Substitutions in a nanobody designed against a betaproteobacterial histidine kinase

A loop arginine stood out in the site on this histidine kinase from Betaproteobacteria, where helices also presented acidic and hydrophobic side chains. All structures and effects described here were computed, and none was confirmed by experiment.

Target sequence: MGERLTTGEICTRSVTIAFKQTPLNGAARLMRENHVGCLVVVDEVGGKRIVVGVLTDRDIVTAVVAADLDPSTLQVEDVMSTDLVTAREDDSLIDLMHTMRRKGVRRIPVVGEQDELIGVVTLDDVLDILAQELGLLVGAIDSEGQRERQIRK

Starting nanobody (VHH) sequence: QVQLQESGGGLVQAGGSLRLSCAASGTSLSSNRSGWYRQAPGKERELVASILSLGYTKYADSVKGRFTISRDNAKNTVYLQMNSLKPEDTAVYYCAVEGPISPESSQYGFYWGQGTQVTVSS

The two are predicted to dock like this:
């Protein structure tokens, strides 16, 4: 019996968030301080954090800086994307990869049945898993070579 | 009830090594994600290393190549081997295990140990 590898197991549960009413300057500061290019935007409903959007550093550049708007007058909800791509905790690794490819995204909020925030999974997380799997195959090659040298005298 | 007992901390000179241990009871480490976090004075608690139920691992960039997480399922114990220690590694190290917040809940949370001090002198 083995537990299958799921999105819930690989996701990061300590997520940098913003609220809809967070000033845009504050959101940019959160990105810098936490070394992230994306914030998950939440709304608190009934004690739960419901995912309502995402805000990227690219959103700020294209929607604010390029449009010559004053970011001090804006809130996260004025700029954020609401066309969400999300994943569920029980999604398999292959499901996650298909979603990333099909939707063209490198970061996906992981949500529960009521869209409550669980975590975030990134393409880097997926690549790290795949690299470890590749490492196992490299180890098998090394073991095969050692076995052949031992058998062959 | 989930209980975590950390050991192995202490004072070590830069370049030295330490091995932390965390023995768990009330939960199975083979079925749950576990790992090590650390918190230096005046800083936020940060992930150091984690190991998933299937044995996959994750490391903070600052410790890759120097630290190794491992698990002994028979002893229900997770280890952190810390090599090439630097003064910047000085912190309280906490064992953490992810598990259900109650036996009947589908919600998961983290159980924390009390922490063990690691001090690296230059």
């Amino acid at each position: 019996m083995g537990e299958r590898l799921t999105t819930g197991e690989i996701c990061t549960r300590s997520v940098t968030i913003a609220f809809k009413q967070t000033p845009l300057n504050g959101a940019a500061r959160l990105m810098r301080e936490n070394h992230v290019g994306c914030l998950v935007v939440v709304d608190e409903v009934g004690g739960k954090r419901i995912v309502v959007g995402v805000l990227t550093d690219r959103d700020i550049v294209t929607a604010v800086v390029a449009a010559d708007l004053d970011p001090s007058t804006l809130q996260v909800e004025d700029v954020m994307s609401t066309d969400l791509v999300t994943a569920r905790e029980d999604d398999s690794l292959i499901d996650l990869m298909h979603t990333m490819r099909r939707k063209g995204v490198r970061r996906i909020p992981v949500v529960g049945e009521q869209d409550e925030l669980i975590g975030v999974v990134t393409l880097d997380d997926v690549l790290d898993i795949l690299a470890q799997e590749l490492g196992l195959l490299v180890g098998a090659i090394d073991s095969e070579g050692q076995r052949e040298r031992q058998i062959r005298k | 009830q989930v209980q975590l007992q950390e050991s192995g901390g202490g004072l070590v000179q830069a370049g030295g090594s330490l091995r932390l241990s965390c023995a768990a009871s009330g939960t199975s480490l083979s079925s749950n994600r576990s790992g090590w976090y650390r918190q230096a004075p005046g800083k936020e608690r940060e992930l150091v290393a984690s190991i998933l139920s299937l044995g996959y691992t994750k490391y903070a960039d600052s410790v890759k190549g120097r630290f190794t997480i491992s698990r002994d399922n028979a002893k229900n114990t997770v280890y952190l081997q810390m090599n090439s220690l630097k003064p910047e590694d000085t912190a309280v190290y906490y064992c953490a295990v992810e598990g259900p917040i109650s036996p009947e809940s589908s919600q998961y949370g983290f159980y924390w140990g009390q922490g063990t001090q690691v001090t690296v002198s230059s």

Residues were numbered sequentially along each chain, not by an antibody scheme, and belong to the nanobody unless assigned to the target. Of the three binding loops, CDR2 made most of the starting contacts, while Arg33 of CDR1 and Glu98 of CDR3 lay by the loop arginine, target Arg13. Each mutant was made from, and compared with, the best design up to that point, termed the parent sequence.

Mutant 1. R33Y+L52N+Y56S altered CDR1 and CDR2. Arg33 had hydrogen-bonded to the backbone of target Cys11, Leu52 had rested on target Glu9, and Tyr56 had lain against target Leu5, Ile129, Gln132 and Glu133, hydrogen-bonding to the last. The predicted effect was strongly negative. The nanobody could not be placed reliably, so the loss of the tyrosine's broad contact was only one possible cause.

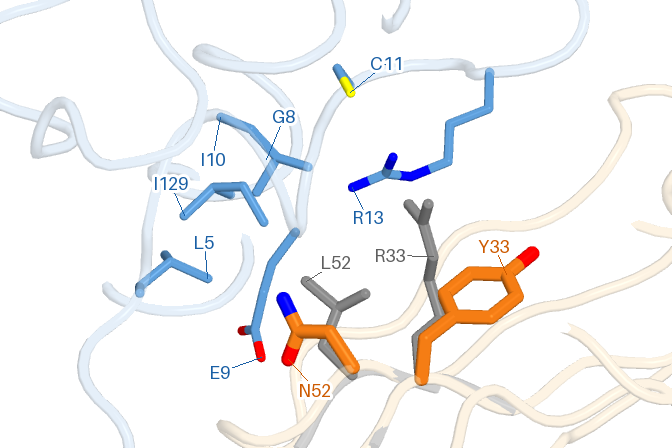
R33Y and L52N overlaid on the parent pose near target Glu9, Cys11 and Arg13, with old side chains gray, new ones orange and target residues blue. Throughout, dashed lines are the polar contacts of just the one model drawn; some don't hold up in repeat predictions, and the text doesn't count them.

Mutant 2. Q107R+Y108W+F110L changed CDR3, where Gln107 and Tyr108 had made no lasting contact and Phe110 had grazed target Arg13. The predicted effect was positive, and this became the parent sequence. Trp108 lay against target Arg13, Leu110 against target Ser14, and Arg107 against target Arg49 despite their like charges. An indole offers arginine a broad face, and the added packing may have outweighed any repulsion.

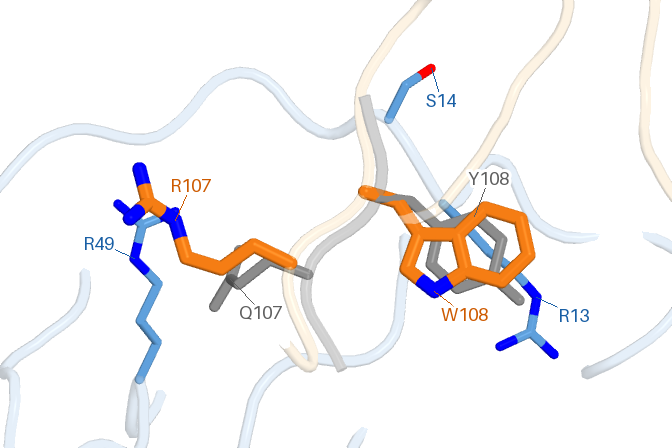
Y108W and Q107R with target Arg13, Ser14 and Arg49, the parent overlaid on the mutant's pose.

Mutant 3. S53R+G99Q+S106T replaced Ser53 of CDR2, which had hydrogen-bonded to target Glu9, and two CDR3 residues without steady partners. These substitutions were expected to help and were carried forward. Arg53 formed salt bridges with target Glu3 and Glu9, Thr106 brushed target Leu117, and Gln99 remained unengaged, while framework Glu44 lost contact with target His35. Pairing a long cation with the glutamates seemed the likeliest benefit, although it was not tested alone.

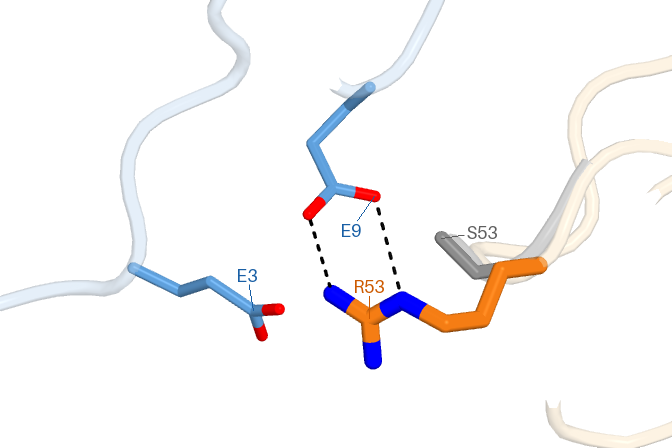
S53R with target Glu3 and Glu9.

Mutant 4. L54F+G109L+L110Y enlarged Leu54 of CDR2, which had rested on target Glu9, and two CDR3 residues that had skimmed target Ser14. The combination was expected to hurt and was dropped. Phe54 spread over target Glu3, Arg4 and Leu5, Leu109 found no steady partner, and Tyr110 grazed target Arg13. Leu52, Arg53 and Lys58 also gained interactions, so the contacts did not explain the decline.

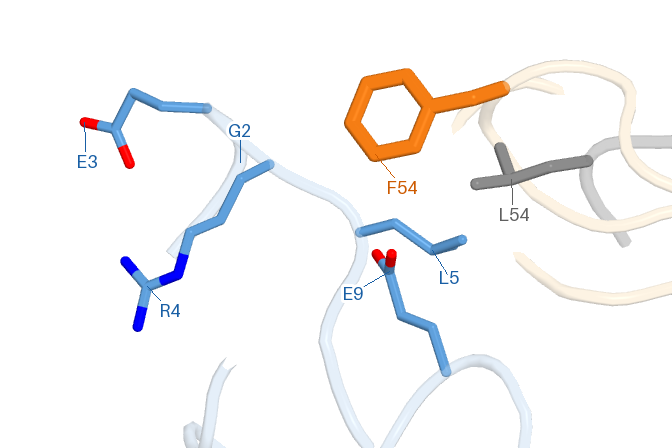
L54F with target Glu3, Arg4, Leu5 and Glu9.

Mutant 5. L52R+G109P exchanged Leu52, which had leaned on target Ile10, and Gly109, in slight contact with target Ser14. With a positive predicted effect, both substitutions entered the parent sequence. Arg52 kept the packing on target Ile10, hydrogen-bonded to its backbone and formed a salt bridge with target Asp125, whereas Pro109 stayed peripheral. Elsewhere, Thr106 bonded to the backbone of target Leu117, Glu44 met target Glu33, and Leu110 settled against target Ser14. Arginine probably suited position 52 because its stem can pack like leucine while its tip reaches polar partners.

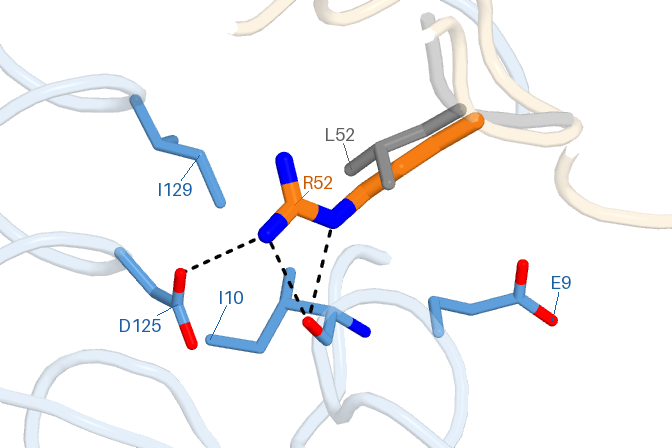
L52R with target Glu9, Ile10, Asp125 and Ile129.

Mutant 6. R52G+K58E changed two CDR2 residues that had formed salt bridges with target Asp125, Arg52 also holding target Ile10. The pair was expected to hurt greatly, and the parent sequence stood. No dependable binding mode emerged. Removing both cations and setting a carboxylate near the aspartate plausibly turned attraction into repulsion.

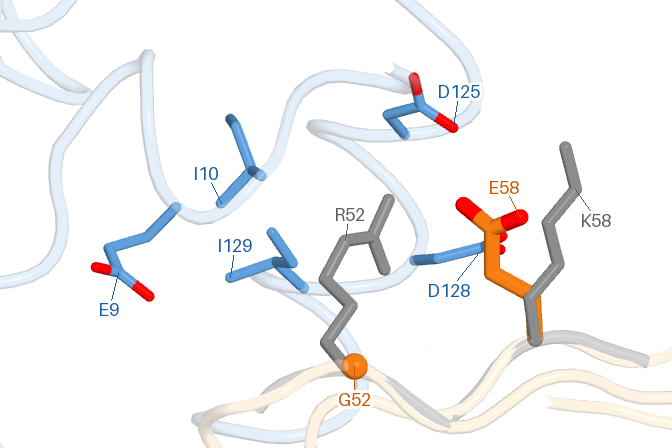
R52G and K58E overlaid on the parent pose near target Ile10, Asp125 and Asp128.

Mutant 7. R52Y+K58T+E98N replaced the same partners of target Asp125, along with Glu98, which had packed against and hydrogen-bonded to target Arg13 and Ser14. A large negative effect was predicted, and the mutant was discarded. Its placement was uncertain, perhaps because polar anchors in CDR2 and CDR3 had been altered together.

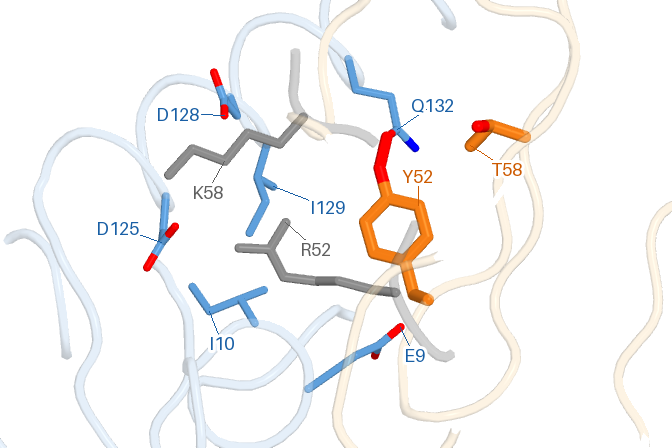
R52Y and K58T with target Ile10, Asp125 and Ile129.

Mutant 8. L54V+Y56R+L110K altered three packing residues. Leu54 had touched target Glu3 and Glu9, Leu110 had touched target Ser14, and Tyr56 had covered target Leu5, Ile129 and Gln132 while bonding to target Glu133. The predicted effect was sharply negative, so none was kept. The complex was too uncertain to read, but a charge at position 56 may have suited that partly hydrophobic patch poorly.

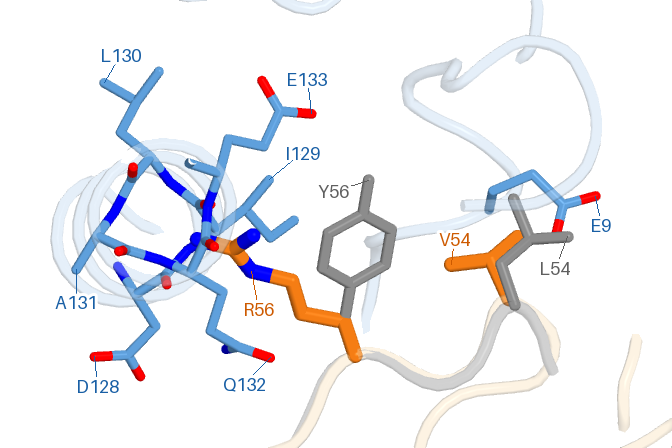
Y56R and L54V overlaid on the parent pose near target Glu9, Ile129, Gln132 and Glu133.

Mutant 9. R53H+Y56V+T106M involved Arg53, paired with target Glu3 and Glu9, and Tyr56, on the patch around target Ile129. Thr106 had bonded to the backbone of target Leu117 and rested on target Ile118. These substitutions were expected to hurt badly and were rejected. No clear pose was found. Histidine is shorter than arginine and mostly neutral, and valine much smaller than tyrosine, so both salt bridges and packing may have suffered.

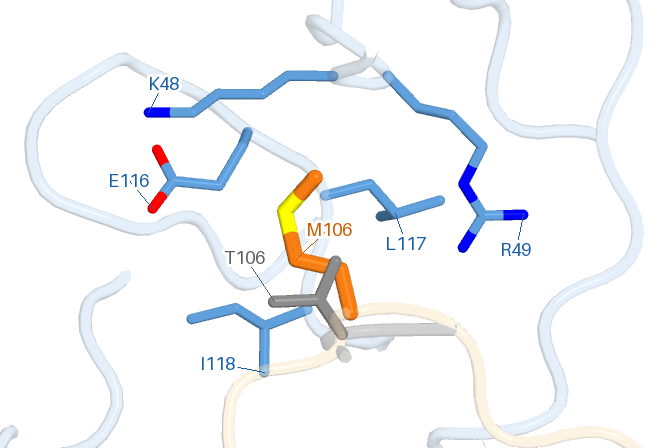
T106M overlaid on the parent pose near target Glu116, Leu117 and Ile118.

Mutant 10. G55P+T57I changed CDR2 beside target Gln132, which Gly55 had brushed and Thr57 had hydrogen-bonded through both backbone and side chain. The predicted effect was negative, leaving the parent sequence in place. Ile57 kept only the backbone bond, Pro55 made no stable contact, and Arg52 lost its packing on target Ile10. The missing hydroxyl or proline's constraint on the loop could have been responsible.

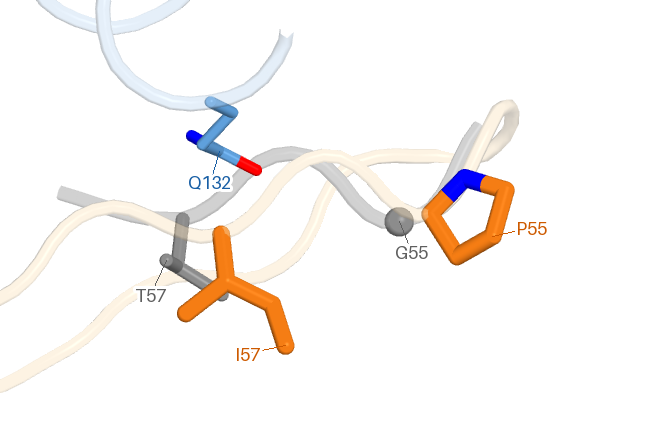
T57I and G55P with target Gln132.

Mutant 11. R52L+T106F+L110H replaced Arg52, which had engaged target Ile10 and Asp125, Thr106, at target Leu117 and Ile118, and Leu110, at target Ser14. The mutant was set aside, its predicted effect being strongly negative. The nanobody shifted, bringing Leu52 to target Glu9 and Phe106 to target Glu89, with His110 unengaged. Arg33 traded its backbone partner, target Ile10, for target Glu9 and approached the like-charged target Arg13. The lost salt bridge and the bulk at position 106 may both have contributed.

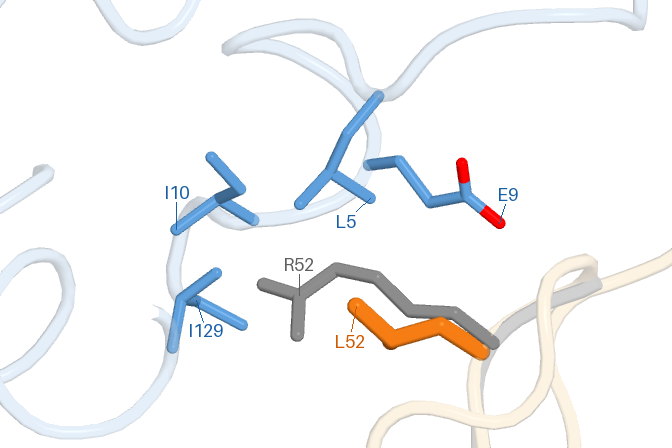
R52L with target Leu5, Glu9, Ile10 and Ile129, the parent overlaid on the mutant's pose.

Mutant 12. R52F+R53S+T106P exchanged the arginines that had paired with target Asp125, Glu3 and Glu9, and the threonine bonded to target Leu117. This set was expected to hurt severely and was not retained. Phe52 still lay on target Ile10, Ser53 hydrogen-bonded to target Glu9, and Pro106 touched target Glu116. Although Glu98 gained a salt bridge with target Arg13, neutral contacts apparently could not replace the arginines' charge pairing, and the contacts of Arg33 were also disturbed.

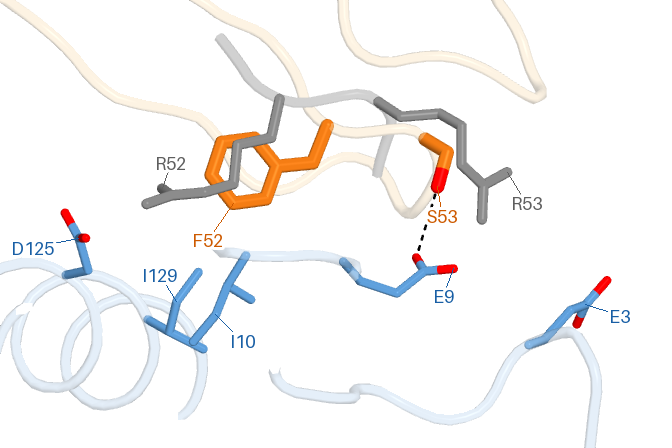
R52F and R53S with target Glu3, Glu9, Ile10 and Asp125.

Mutant 13. R33Y+T57I+E98R spanned all three loops. Arg33 had hydrogen-bonded to target Thr12 and the backbone of target Ile10 and Cys11, Thr57 to target Gln132, and Glu98 to target Arg13 and Ser14. The predicted effect was negative and large, and the parent sequence remained. No trustworthy pose resulted. Besides the likely loss of hydrogen bonds, Arg98 may have repelled target Arg13.

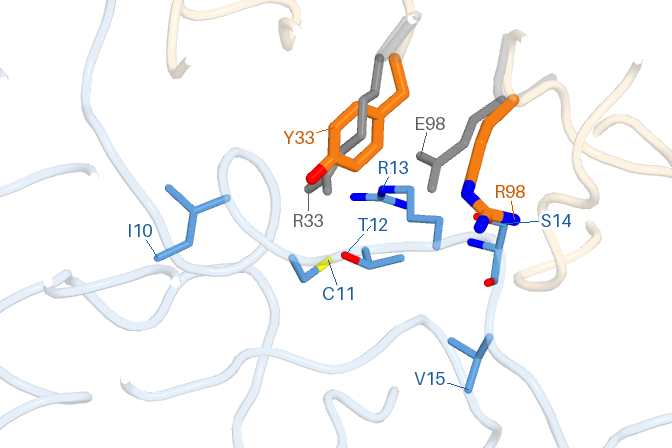
E98R and R33Y overlaid on the parent pose along target Ile10 to Val15.

Mutant 14. Y56R+T57I+T106H replaced three hydroxyl-bearing residues, which had bonded to target Glu133, Gln132 and Leu117, respectively. Expected to hurt greatly, these substitutions were dropped. The nanobody's position was unresolved, but the result suggested that any attraction between Arg56 and target Glu133 fell short of offsetting the losses.

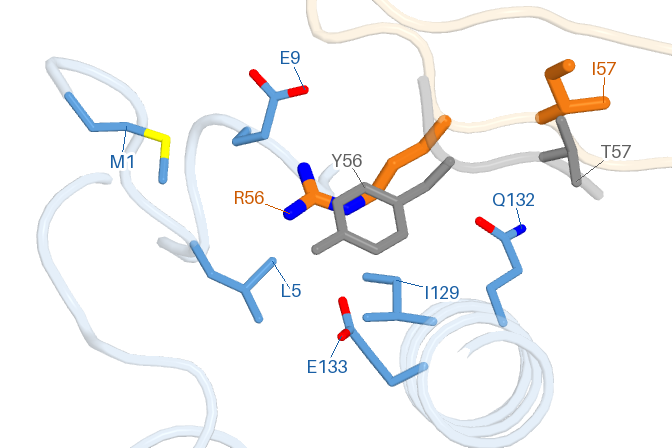
Y56R and T57I with target Leu5, Ile129, Gln132 and Glu133.

Mutant 15. R33V+R52Y+Y56F changed Arg33, which had held target Ile10 to Thr12, Arg52, partner of target Ile10 and Asp125, and Tyr56, bonded to target Glu133. A strongly negative effect was predicted, and nothing was carried forward. Val33 lost steady contact, whereas Tyr52 still rested on target Ile10 and Phe56 covered the tyrosine's former patch. Much of the packing thus survived, pointing to the missing hydrogen bonds and salt bridge as the probable cost.

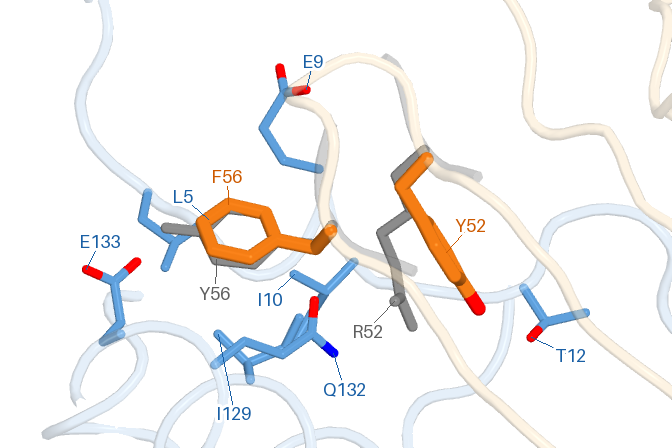
Y56F and R52Y with target Leu5, Ile10, Ile129 and Glu133.

Mutant 16. L54G+Y56M altered Leu54, which had lain on target Glu3 and Glu9, and Tyr56, which had spanned target Leu5, Ile129, Gln132 and Glu133. The pair was expected to hurt badly and was discarded. Gly54 had no steady partner, Met56 reached only target Ile129 and Gln132, and Arg53 lost its salt bridge with target Glu3. Reduced packing may have loosened the neighboring arginine as well.

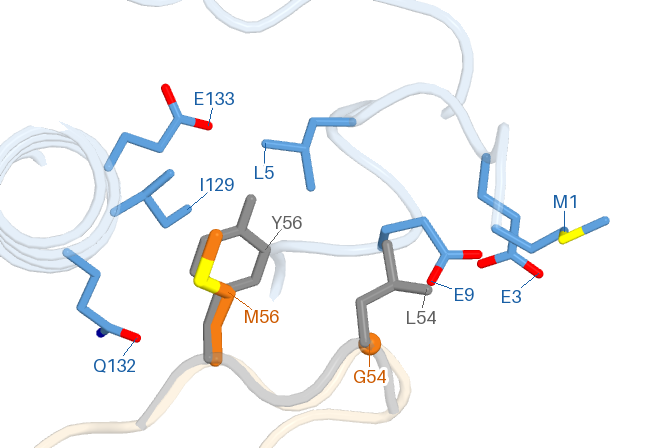
Y56M and L54G with target Glu3, Leu5, Ile129 and Gln132.

Mutant 17. L54N+Y56I again replaced the leucine beside target Glu3 and Glu9 and the tyrosine on the patch around target Ile129. The predicted effect was sharply negative, and the parent sequence was kept. Asn54 only skimmed target Leu5 and Glu9, while Ile56 met only target Ile129 and Gln132. Arg53 released target Glu3, and Thr57 lost its side-chain bond to target Gln132. Isoleucine seemingly lacked tyrosine's reach, though Asn54 may have shared the cost.

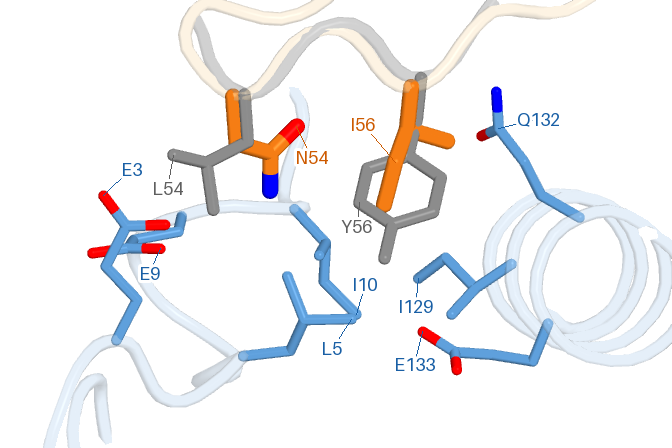
Y56I and L54N with target Leu5, Glu9, Ile129 and Gln132.

Mutant 18. Y56L+T106V+L110I exchanged Tyr56 and Thr106, hydrogen-bonded to target Glu133 and Leu117, respectively, and Leu110, which had touched target Ser14. These substitutions were expected to hurt severely and were not adopted. No reliable complex was obtained, possibly because aliphatic side chains could not reproduce the bonding of the hydroxyl groups.

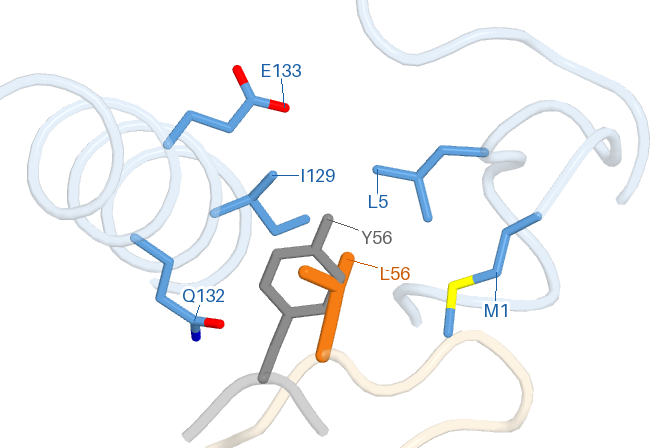
Y56L with target Leu5, Ile129, Gln132 and Glu133.

The best design overall was mutant 5, which carried L52R+S53R+G99Q+S106T+Q107R+Y108W+G109P+F110L. Its interface was modelled with confidence and predicted to be far better than the starting one.

Final nanobody sequence: QVQLQESGGGLVQAGGSLRLSCAASGTSLSSNRSGWYRQAPGKERELVASIRRLGYTKYADSVKGRFTISRDNAKNTVYLQMNSLKPEDTAVYYCAVEQPISPESTRWPLYWGQGTQVTVSS

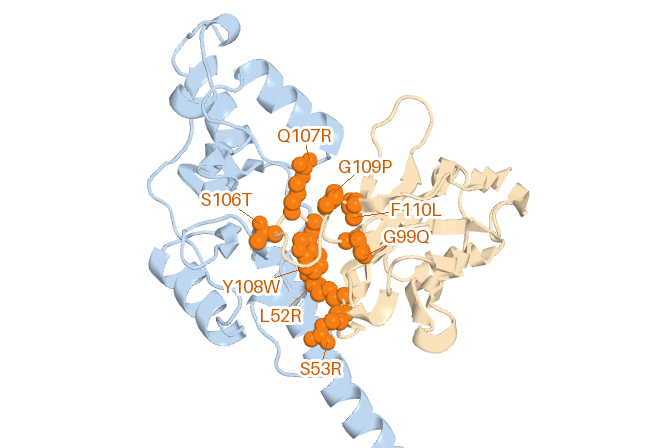
The final complex, with the target pale blue, the nanobody pale orange and side chains that differ from the start as orange spheres.

Because substitutions always came in groups, preferences at single positions remained inferences. The predictions favored a cationic CDR2 facing the target's acids, with Arg52 and Lys58 at target Asp125 and Arg53 at target Glu3 and Glu9. They also favored leucine at position 54, a threonine hydroxyl at 57 for target Gln132, and tyrosine at 56, whose ring covered target Leu5 and Ile129 while its hydroxyl reached target Glu133. Along target Ile10 to Ser14, the preferred arrangement combined hydrogen bonds from Arg33 and Glu98 with packing from Trp108 and Leu110. The small, polar Thr106 added a bond to the backbone of target Leu117, whereas Gln99 and Pro109 had no evident contact role.

The predictions disfavored combinations that removed or reversed the charges at positions 33, 52, 53, 58 and 98, and every mutant lacking Tyr56 fared far worse. Overall, they favored side chains that both packed and formed a hydrogen bond or salt bridge over replacements that offered packing alone.